The target is a thioredoxin family protein from Pseudomonadota: MNALVDLADPAAVTDALSCEWLVACLCAEWCGTCRDYHDSFASMQAQFPQAAFLWVDIETHADWADDMDIENFPTIMIQQDDAVRFLGTMLPYPGHLQRTLETLLNASGDARRPGESVPLDLRELLRMQAG

The starting binder is a nanobody, numbered sequentially along its chain: QVQLVESGGGLVQPGGSLRLSCAASGFLFRYNIMSWVRQAPGEGFEWVSSIIGDVATFDGDSAKGRFTTSRDDAKNTLYLQMSNLQPEDTGVYYCATDAVFGGVDEAGSWGQGTQVTVSS

Here is the predicted structure of the unmutated complex.
Amino acid sequence: MNALVDLADPAAVTDALSCEWLVACLCAEWCGTCRDYHDSFASMQAQFPQAAFLWVDIETHADWADDMDIENFPTIMIQQDDAVRFLGTMLPYPGHLQRTLETLLNASGDARRPGESVPLDLRELLRMQAG
Amino acid sequence: QVQLVESGGGLVQPGGSLRLSCAASGFLFRYNIMSWVRQAPGEGFEWVSSIIGDVATFDGDSAKGRFTTSRDDAKNTLYLQMSNLQPEDTGVYYCATDAVFGGVDEAGSWGQGTQVTVSS
């Protein structure tokens, strides 16, 4: 992947579903911090072509936000296959997301936690979007 | 509100051990990154370790060999087990939310700290 996933494009959504790693930023257009962060988040996609980066406007995709109980923006979710690896507010400083992804992608010996309840499944949401 | 309360510091002789704790509330602890940061007397802040899930990363190889970072998600508690402590480890130890991998200038929320003093 070399650009943010266009959630309105079924081919882009299908390509995102083939990635082991999904990285979502949940935001609202009325949030100034979100507007300031968008270009930094988008530019990260090129640095991690093995992942799919999703910019999710919660007003356009309100059903995604309802399932996640999101109270603060920007909220970052990182999913490996079916496992949530990160979910929380992340300050929009340079390098925070990059260092977090580098740590998760380079982790050796980490077991996924089978049977663990997840707050949301980005793959399921993408499959529903592809329709 | 995010709340972080460090404890477990104290005075210890060189070569000794301490276990620091950080009680956390006000956020989804289980899915967040947690970090330890320290400040020696008269110095700036220094990143010690970060942990996501059960994956921990440390500042420098000697800290990795002497320190263990862990978490108990059921208790919303972050731990730092320190062994073979040296005078250079003296300082105030803070827990923090957010990714502080080698960059402390942009740390998120953190607590008031717990003093560790390593002295004869």
């Amino acid at each position: 992947m070399n650009a943010l996933v266009d959630l309105a494009d079924p081919a882009a959504v299908t390509d995102a579903l083939s990635c082991e790693w999904l990285v979502a930023c949940l935001c609202a257009e009325w949030c100034g911090t979100c507007r300031d962060y968008h270009d930094s988040f988008a530019s990260m996609q090129a640095q991690f072509p093995q992942a799919a980066f999703l910019w999710v406007d919660i007003e356009t995709h309100a059903d995604w936000a309802d399932d996640m109980d999101i109270e603060n923006f920007p909220t970052i979710m990182i999913q490996q296959d079916d496992a949530v690896r990160f979910l929380g507010t992340m300050l929009p400083y340079p390098g925070h997301l990059q260092r977090t992804l580098e740590t998760l992608l380079n982790a050796s010996g980490d077991a996924r936690r089978p049977g663990e309840s997840v707050p949301l499944d980005l793959r399921e949401l993408l499959r529903m979007q592809a329709g | 509100q995010v709340q972080l309360v460090e404890s477990g510091g104290g005075l210890v002789q060189p070569g000794g051990s301490l276990r620091l704790s950080c009680a956390a509330s006000g956020f989804l602890f289980r899915y967040n990154i947690m970090s330890w940061v320290r400040q020696a007397p008269g110095e700036g802040f220094e990143w010690v370790s970060s942990i996501i899930g059960d994956v921990a990363t440390f500042d420098g190889d000697s800290a990795k060999g002497r320190f263990t970072t862990s978490r108990d998600d059921a208790k919303n508690t972050l731990y730092l087990q320190m062994s073979n402590l040296q005078p250079e480890d003296t300082g105030v130890y803070y827990c923090a939310t957010d990714a502080v991998f080698g960059g402390v200038d942009e740390a998120g929320s953190w607590g008031q700290g717990t003093q560790v003093t390593v002295s004869s």

The site spans the target's strand from V84 to T89, the helix from H96 to A107, and nearby loops, including one carrying R113, E116 and P119. Every complex here is a computed model, and every binding outcome a prediction rather than a measurement. Each step alters the incumbent, the best design so far.

What happens with Y31S in CDR1 and V55Y in CDR2? Y31 lies against the target's V84, L87 and P119, with a backbone hydrogen bond to L87, while V55 touches A107. The pair is predicted to weaken binding. No reliable pose emerges, though losing the ring's broad nonpolar contact is a plausible cause.

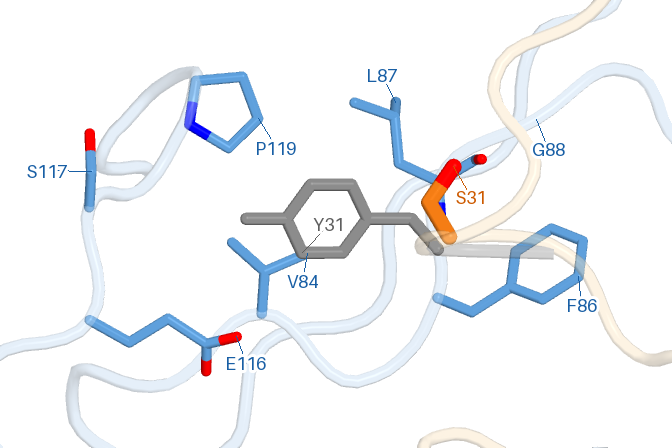
Y31S, laid onto the earlier pose near V84, L87 and P119, with the old side chain gray, the new one orange and target residues blue. Here and below, any dashes link polar atoms that lie close in one sampled model; the discussion ignores those that don't recur across predictions.

What about L28V, where the CDR1 leucine rests on the target's L87? Predicted binding weakens. The variant's placement is uncertain, but valine may be too short to reach L87.

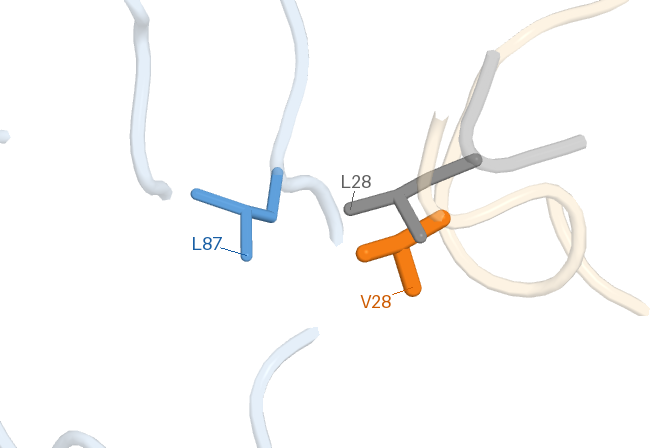
L28V beside the target's L87.

How do R30N in CDR1 and D98V in CDR3 fare? R30 forms a salt bridge with the target's E116, close to the like-charged R113, and D98 hydrogen-bonds to H96. Together they are predicted to weaken binding. The model offers no dependable contacts, and either lost polar interaction could be responsible.

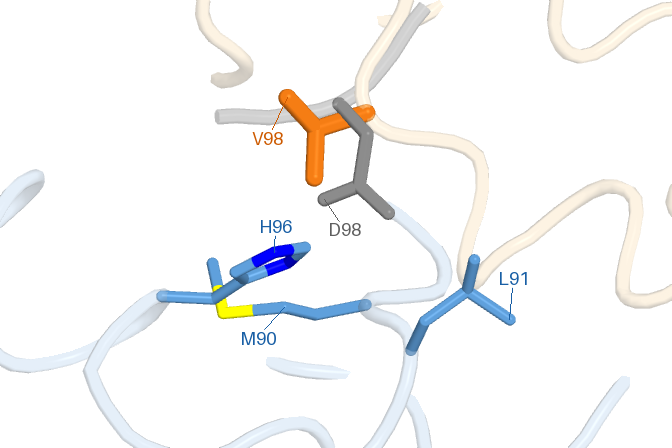
D98V, laid onto the earlier pose near the target's M90, L91 and H96.

And if D98V, at the H96 contact, comes with E106S, whose CDR3 glutamate leans on the target's Y93? Binding is again predicted to weaken, with the pose unresolved. Suspicion falls on the shared valine, which cannot hydrogen-bond through its side chain, but it is never tested alone.

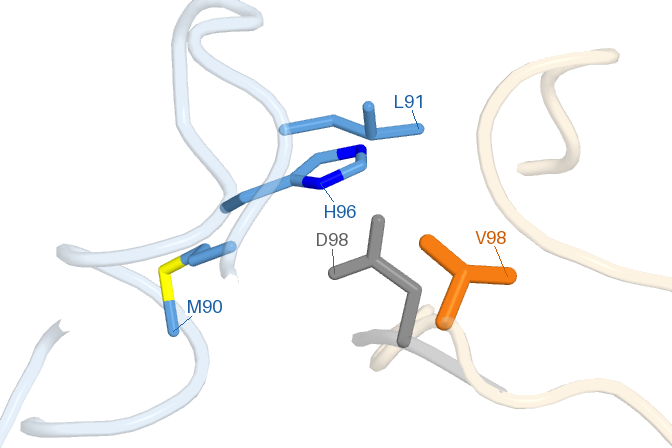
D98V on the earlier design's pose, with the target's M90, L91 and H96.

What comes of R30K and I33R in CDR1, where R30 pairs with the target's E116 and I33 touches F86? The prediction is weaker binding, without a trustworthy pose. Lysine keeps its charge, so burying arginine against F86 seems the likelier cost.

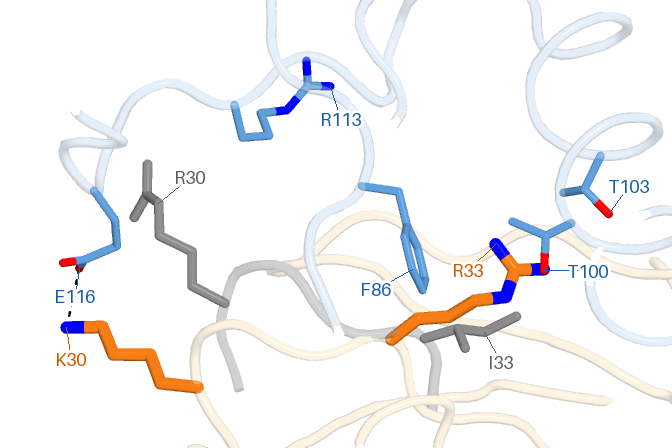
I33R and R30K near the target's F86, T100, R113 and E116.

Where do D54E and E106R lead? D54, in CDR2, sits near the target's similarly charged D110, and E106 contacts Y93. These swaps are predicted to weaken binding. No firm pose explains why, though the new arginine might be repelled by the target's R99.

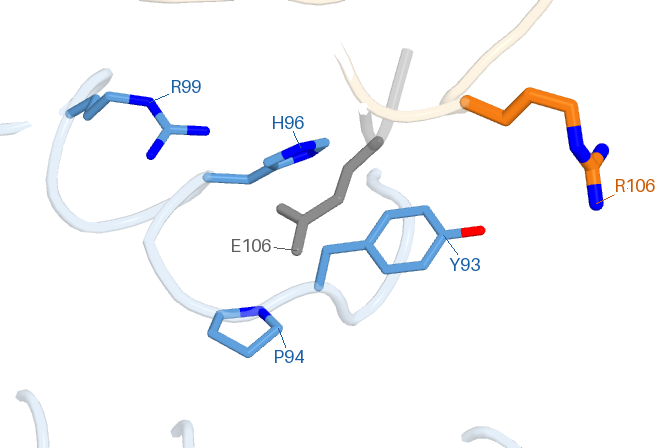
E106R, laid onto the earlier pose near the target's Y93, H96 and R99.

What do I33W and V100P do? I33 touches the target's F86, while V100, in CDR3, has no lasting contact. They are predicted to strengthen binding greatly, and this design becomes the incumbent. W33 hydrogen-bonds to the target's T100 and lies against its T103, P100 meets H96 and R99, and the binder's Y31 and N32 now reach F86. The indole may bridge to the helix while proline stiffens CDR3, but their shares cannot be separated.

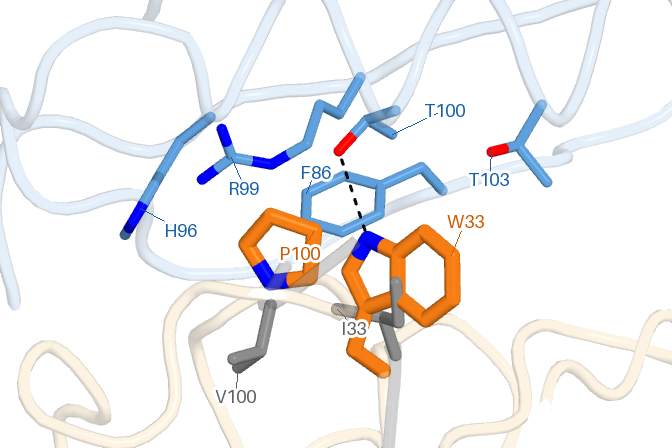
I33W and V100P with the target's F86, H96, R99, T100 and T103.

What if W33I accompanies F101Y? W33 contacts the target's T100 and T103, and F101, in CDR3, rests on R99 and hydrogen-bonds to it through the backbone. Predicted binding weakens sharply. The pose is uncertain, but isoleucine lacks both the indole's reach and its hydrogen-bond donor, which could account for the drop.

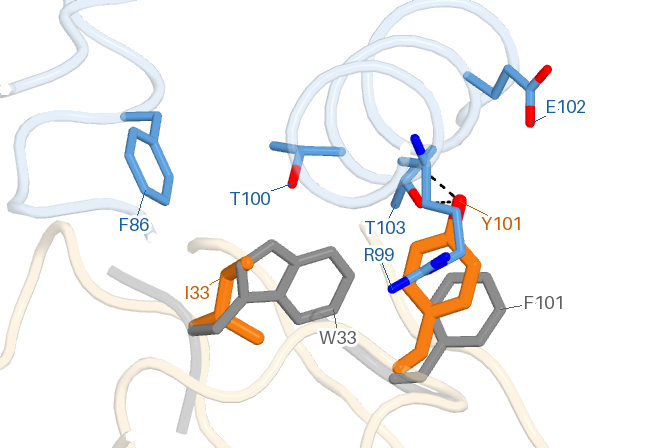
F101Y and W33I near the target's F86, R99, T100 and T103.

How does D54I fare, given that D54 now forms a salt bridge with the target's R113? This single swap is predicted to weaken binding greatly. Although no pose is dependable, the likely loss is the negative charge facing R113.

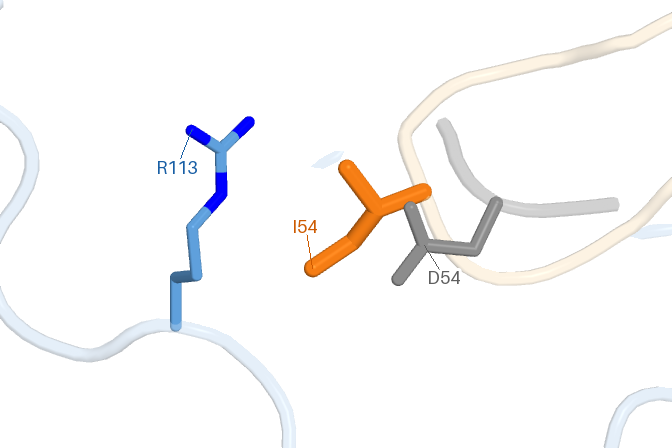
D54I beside the target's R113.

And D54L with I52T, also in CDR2? D54 pairs with the target's R113, and I52 nestles against F86 and L104. Much weaker binding is predicted, and the complex is poorly defined. The salt bridge is again impossible, and the smaller, polar threonine may suit its greasy neighbors less well.

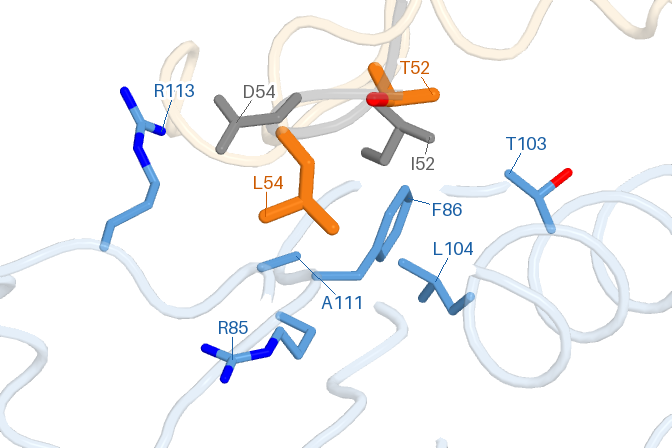
D54L and I52T near the target's F86, L104 and R113.

What follows from N32S and D98H? N32, in CDR1, touches the target's F86, while D98 only grazes T89 and H96. The two are predicted to weaken binding considerably. No convincing pose results, and such modest contacts do not explain so large a fall.

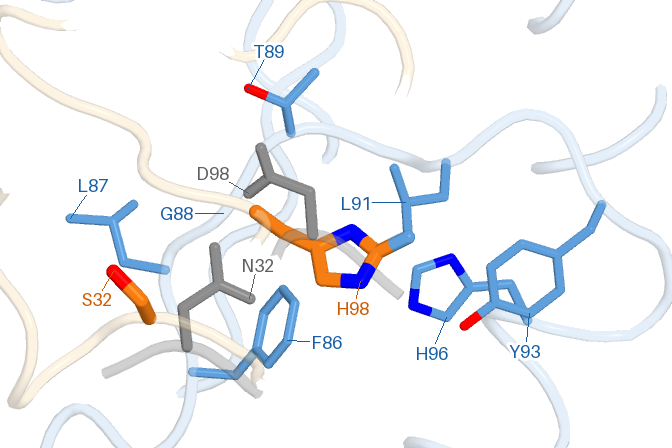
D98H and N32S near the target's F86, T89 and H96.

What about G103A and E106R in CDR3? The glycine brushes the target's R99, and E106 lies on Y93 and hydrogen-bonds to H96. Binding is predicted to weaken markedly, with no settled placement. As before, a positive charge near the target's R99 is a plausible culprit.

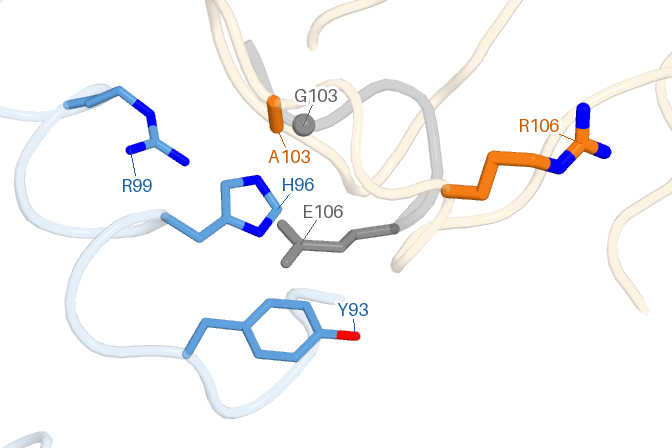
E106R and G103A near the target's Y93, H96 and R99.

How do Y31K and F101S play out? Y31 covers the target's V84, F86, L87 and P119, and F101 lies along R99. The model predicts far weaker binding and cannot place the binder securely. Both swaps remove aromatic rings, probably stripping away much of the packing.

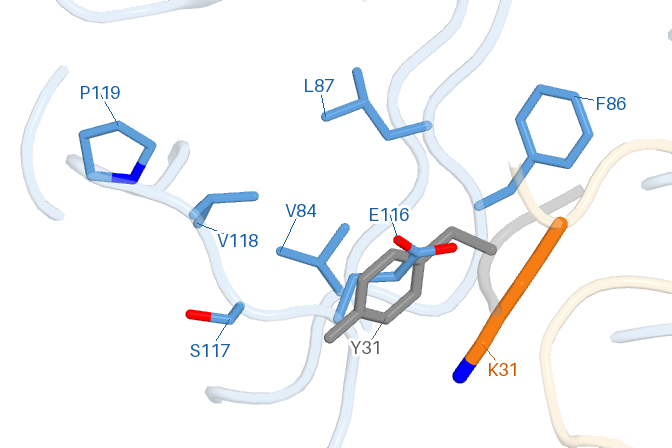
Y31K near the target's V84, F86, L87 and P119.

What does P100M do, where the proline sits against the target's H96 and R99? It is predicted to weaken binding. Methionine makes no persistent contact, suggesting that the compact, rigid proline helps hold CDR3 against the helix.

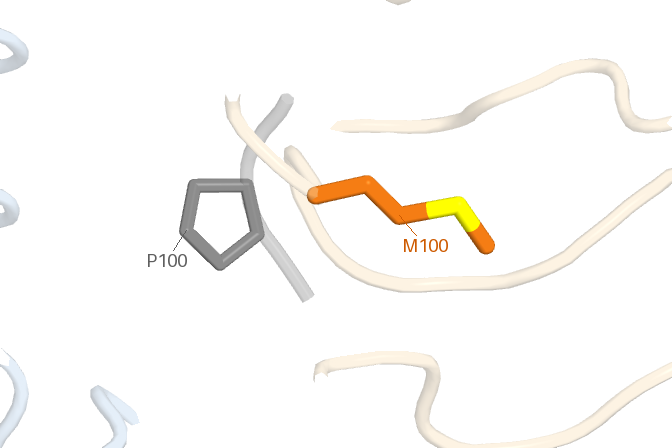
P100M, with the old binder laid onto the new pose and no target residue close enough to draw.

And L28Y, at the leucine touching the target's L87? This swap is predicted to strengthen binding greatly and gives a new incumbent. Y28 keeps the L87 contact and hydrogen-bonds to the backbone of D69. The larger side chain seems to reach a loop that leucine does not.

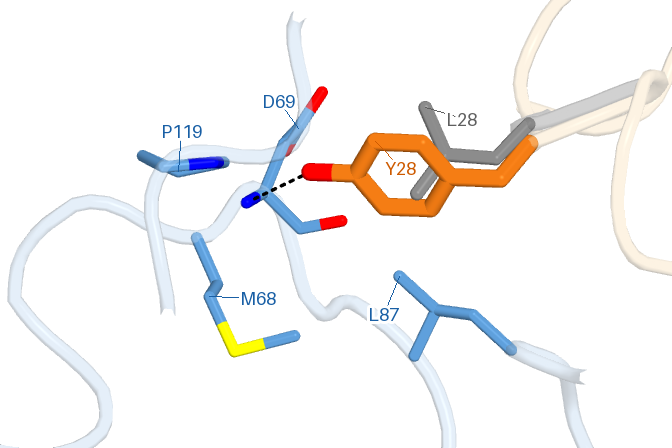
L28Y with the target's M68, D69, L87 and P119.

What happens when Y31W joins F101Y? Y31 now touches the target's V84, F86 and L87 and hydrogen-bonds to E116 and the L87 backbone, while F101 still lies on R99. Predicted binding strengthens, and both swaps enter the incumbent. W31 keeps the strand contacts, trades the E116 hydrogen bond for one to the V84 backbone, and also packs against R85, E116, V118 and P119. The binder's I52 regains contact with L104. Y101 merely repeats phenylalanine's contacts, so the broader indole is the likelier contributor, though it is not tested alone.

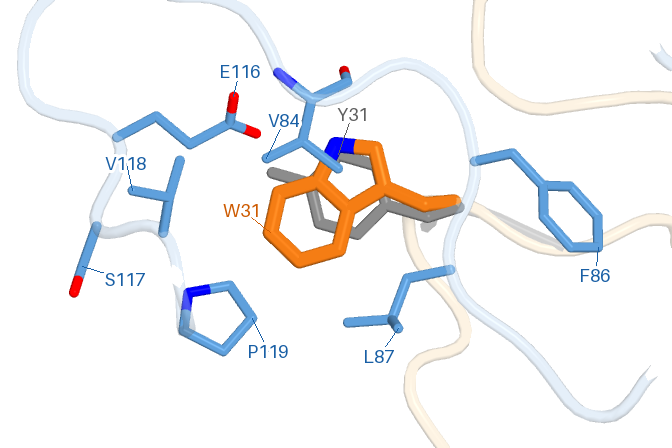
Y31W among the target's V84, F86, L87, E116, V118 and P119.

What of Y28F with G103Q? Y28 hydrogen-bonds to the target's D69 backbone and touches L87 and P119, while G103 skims R99. Predicted binding is essentially unchanged, so the incumbent stays. F28 loses the hydrogen bond but lies against M68, L87 and P119. Q103 meets R99, while the binder's E106 loses its R99 salt bridge and its packing on H96. The ring at 28 may matter more than its hydroxyl, or gains and losses may cancel.

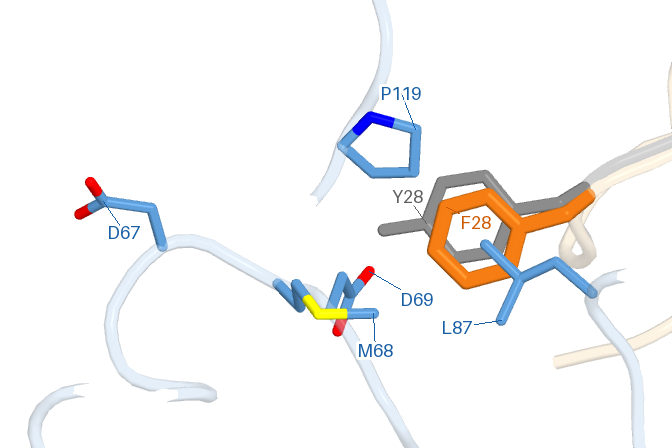
Y28F with the target's M68, D69, L87 and P119.

The best design overall carries L28Y, Y31W, I33W, V100P and F101Y, and is predicted to bind far more strongly than the start, in a confidently modeled pose: QVQLVESGGGLVQPGGSLRLSCAASGFYFRWNWMSWVRQAPGEGFEWVSSIIGDVATFDGDSAKGRFTTSRDDAKNTLYLQMSNLQPEDTGVYYCATDAPYGGVDEAGSWGQGTQVTVSS

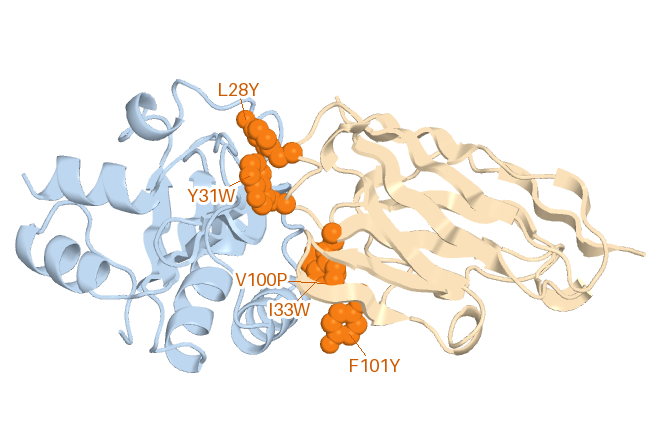
The final complex, with the target pale blue, the binder pale orange and side chains that differ from the start as orange spheres.

So what does this target want from a binder? The predictions favor large aromatics in CDR1: a ring at 28 against the target's L87 and P119, tryptophan at 31 along the V84 to L87 strand, and tryptophan at 33 between F86 and the helix. In CDR2 they favor aspartate at 54 facing R113, with nonpolar I52 retained over F86 and L104. In CDR3 they favor proline at 100 and an aromatic at 101 against the target's H96 and R99. The best design also keeps R30 opposite E116, along with N32, D98 and E106.

The single swaps argue against a short side chain at binder position 28, a hydrophobic one at 54 and a long, flexible one at 100. Less certainly, since the evidence comes from paired swaps, the predictions discourage losing the rings at 31 and 101, replacing D98, or putting arginine at 33 or 106.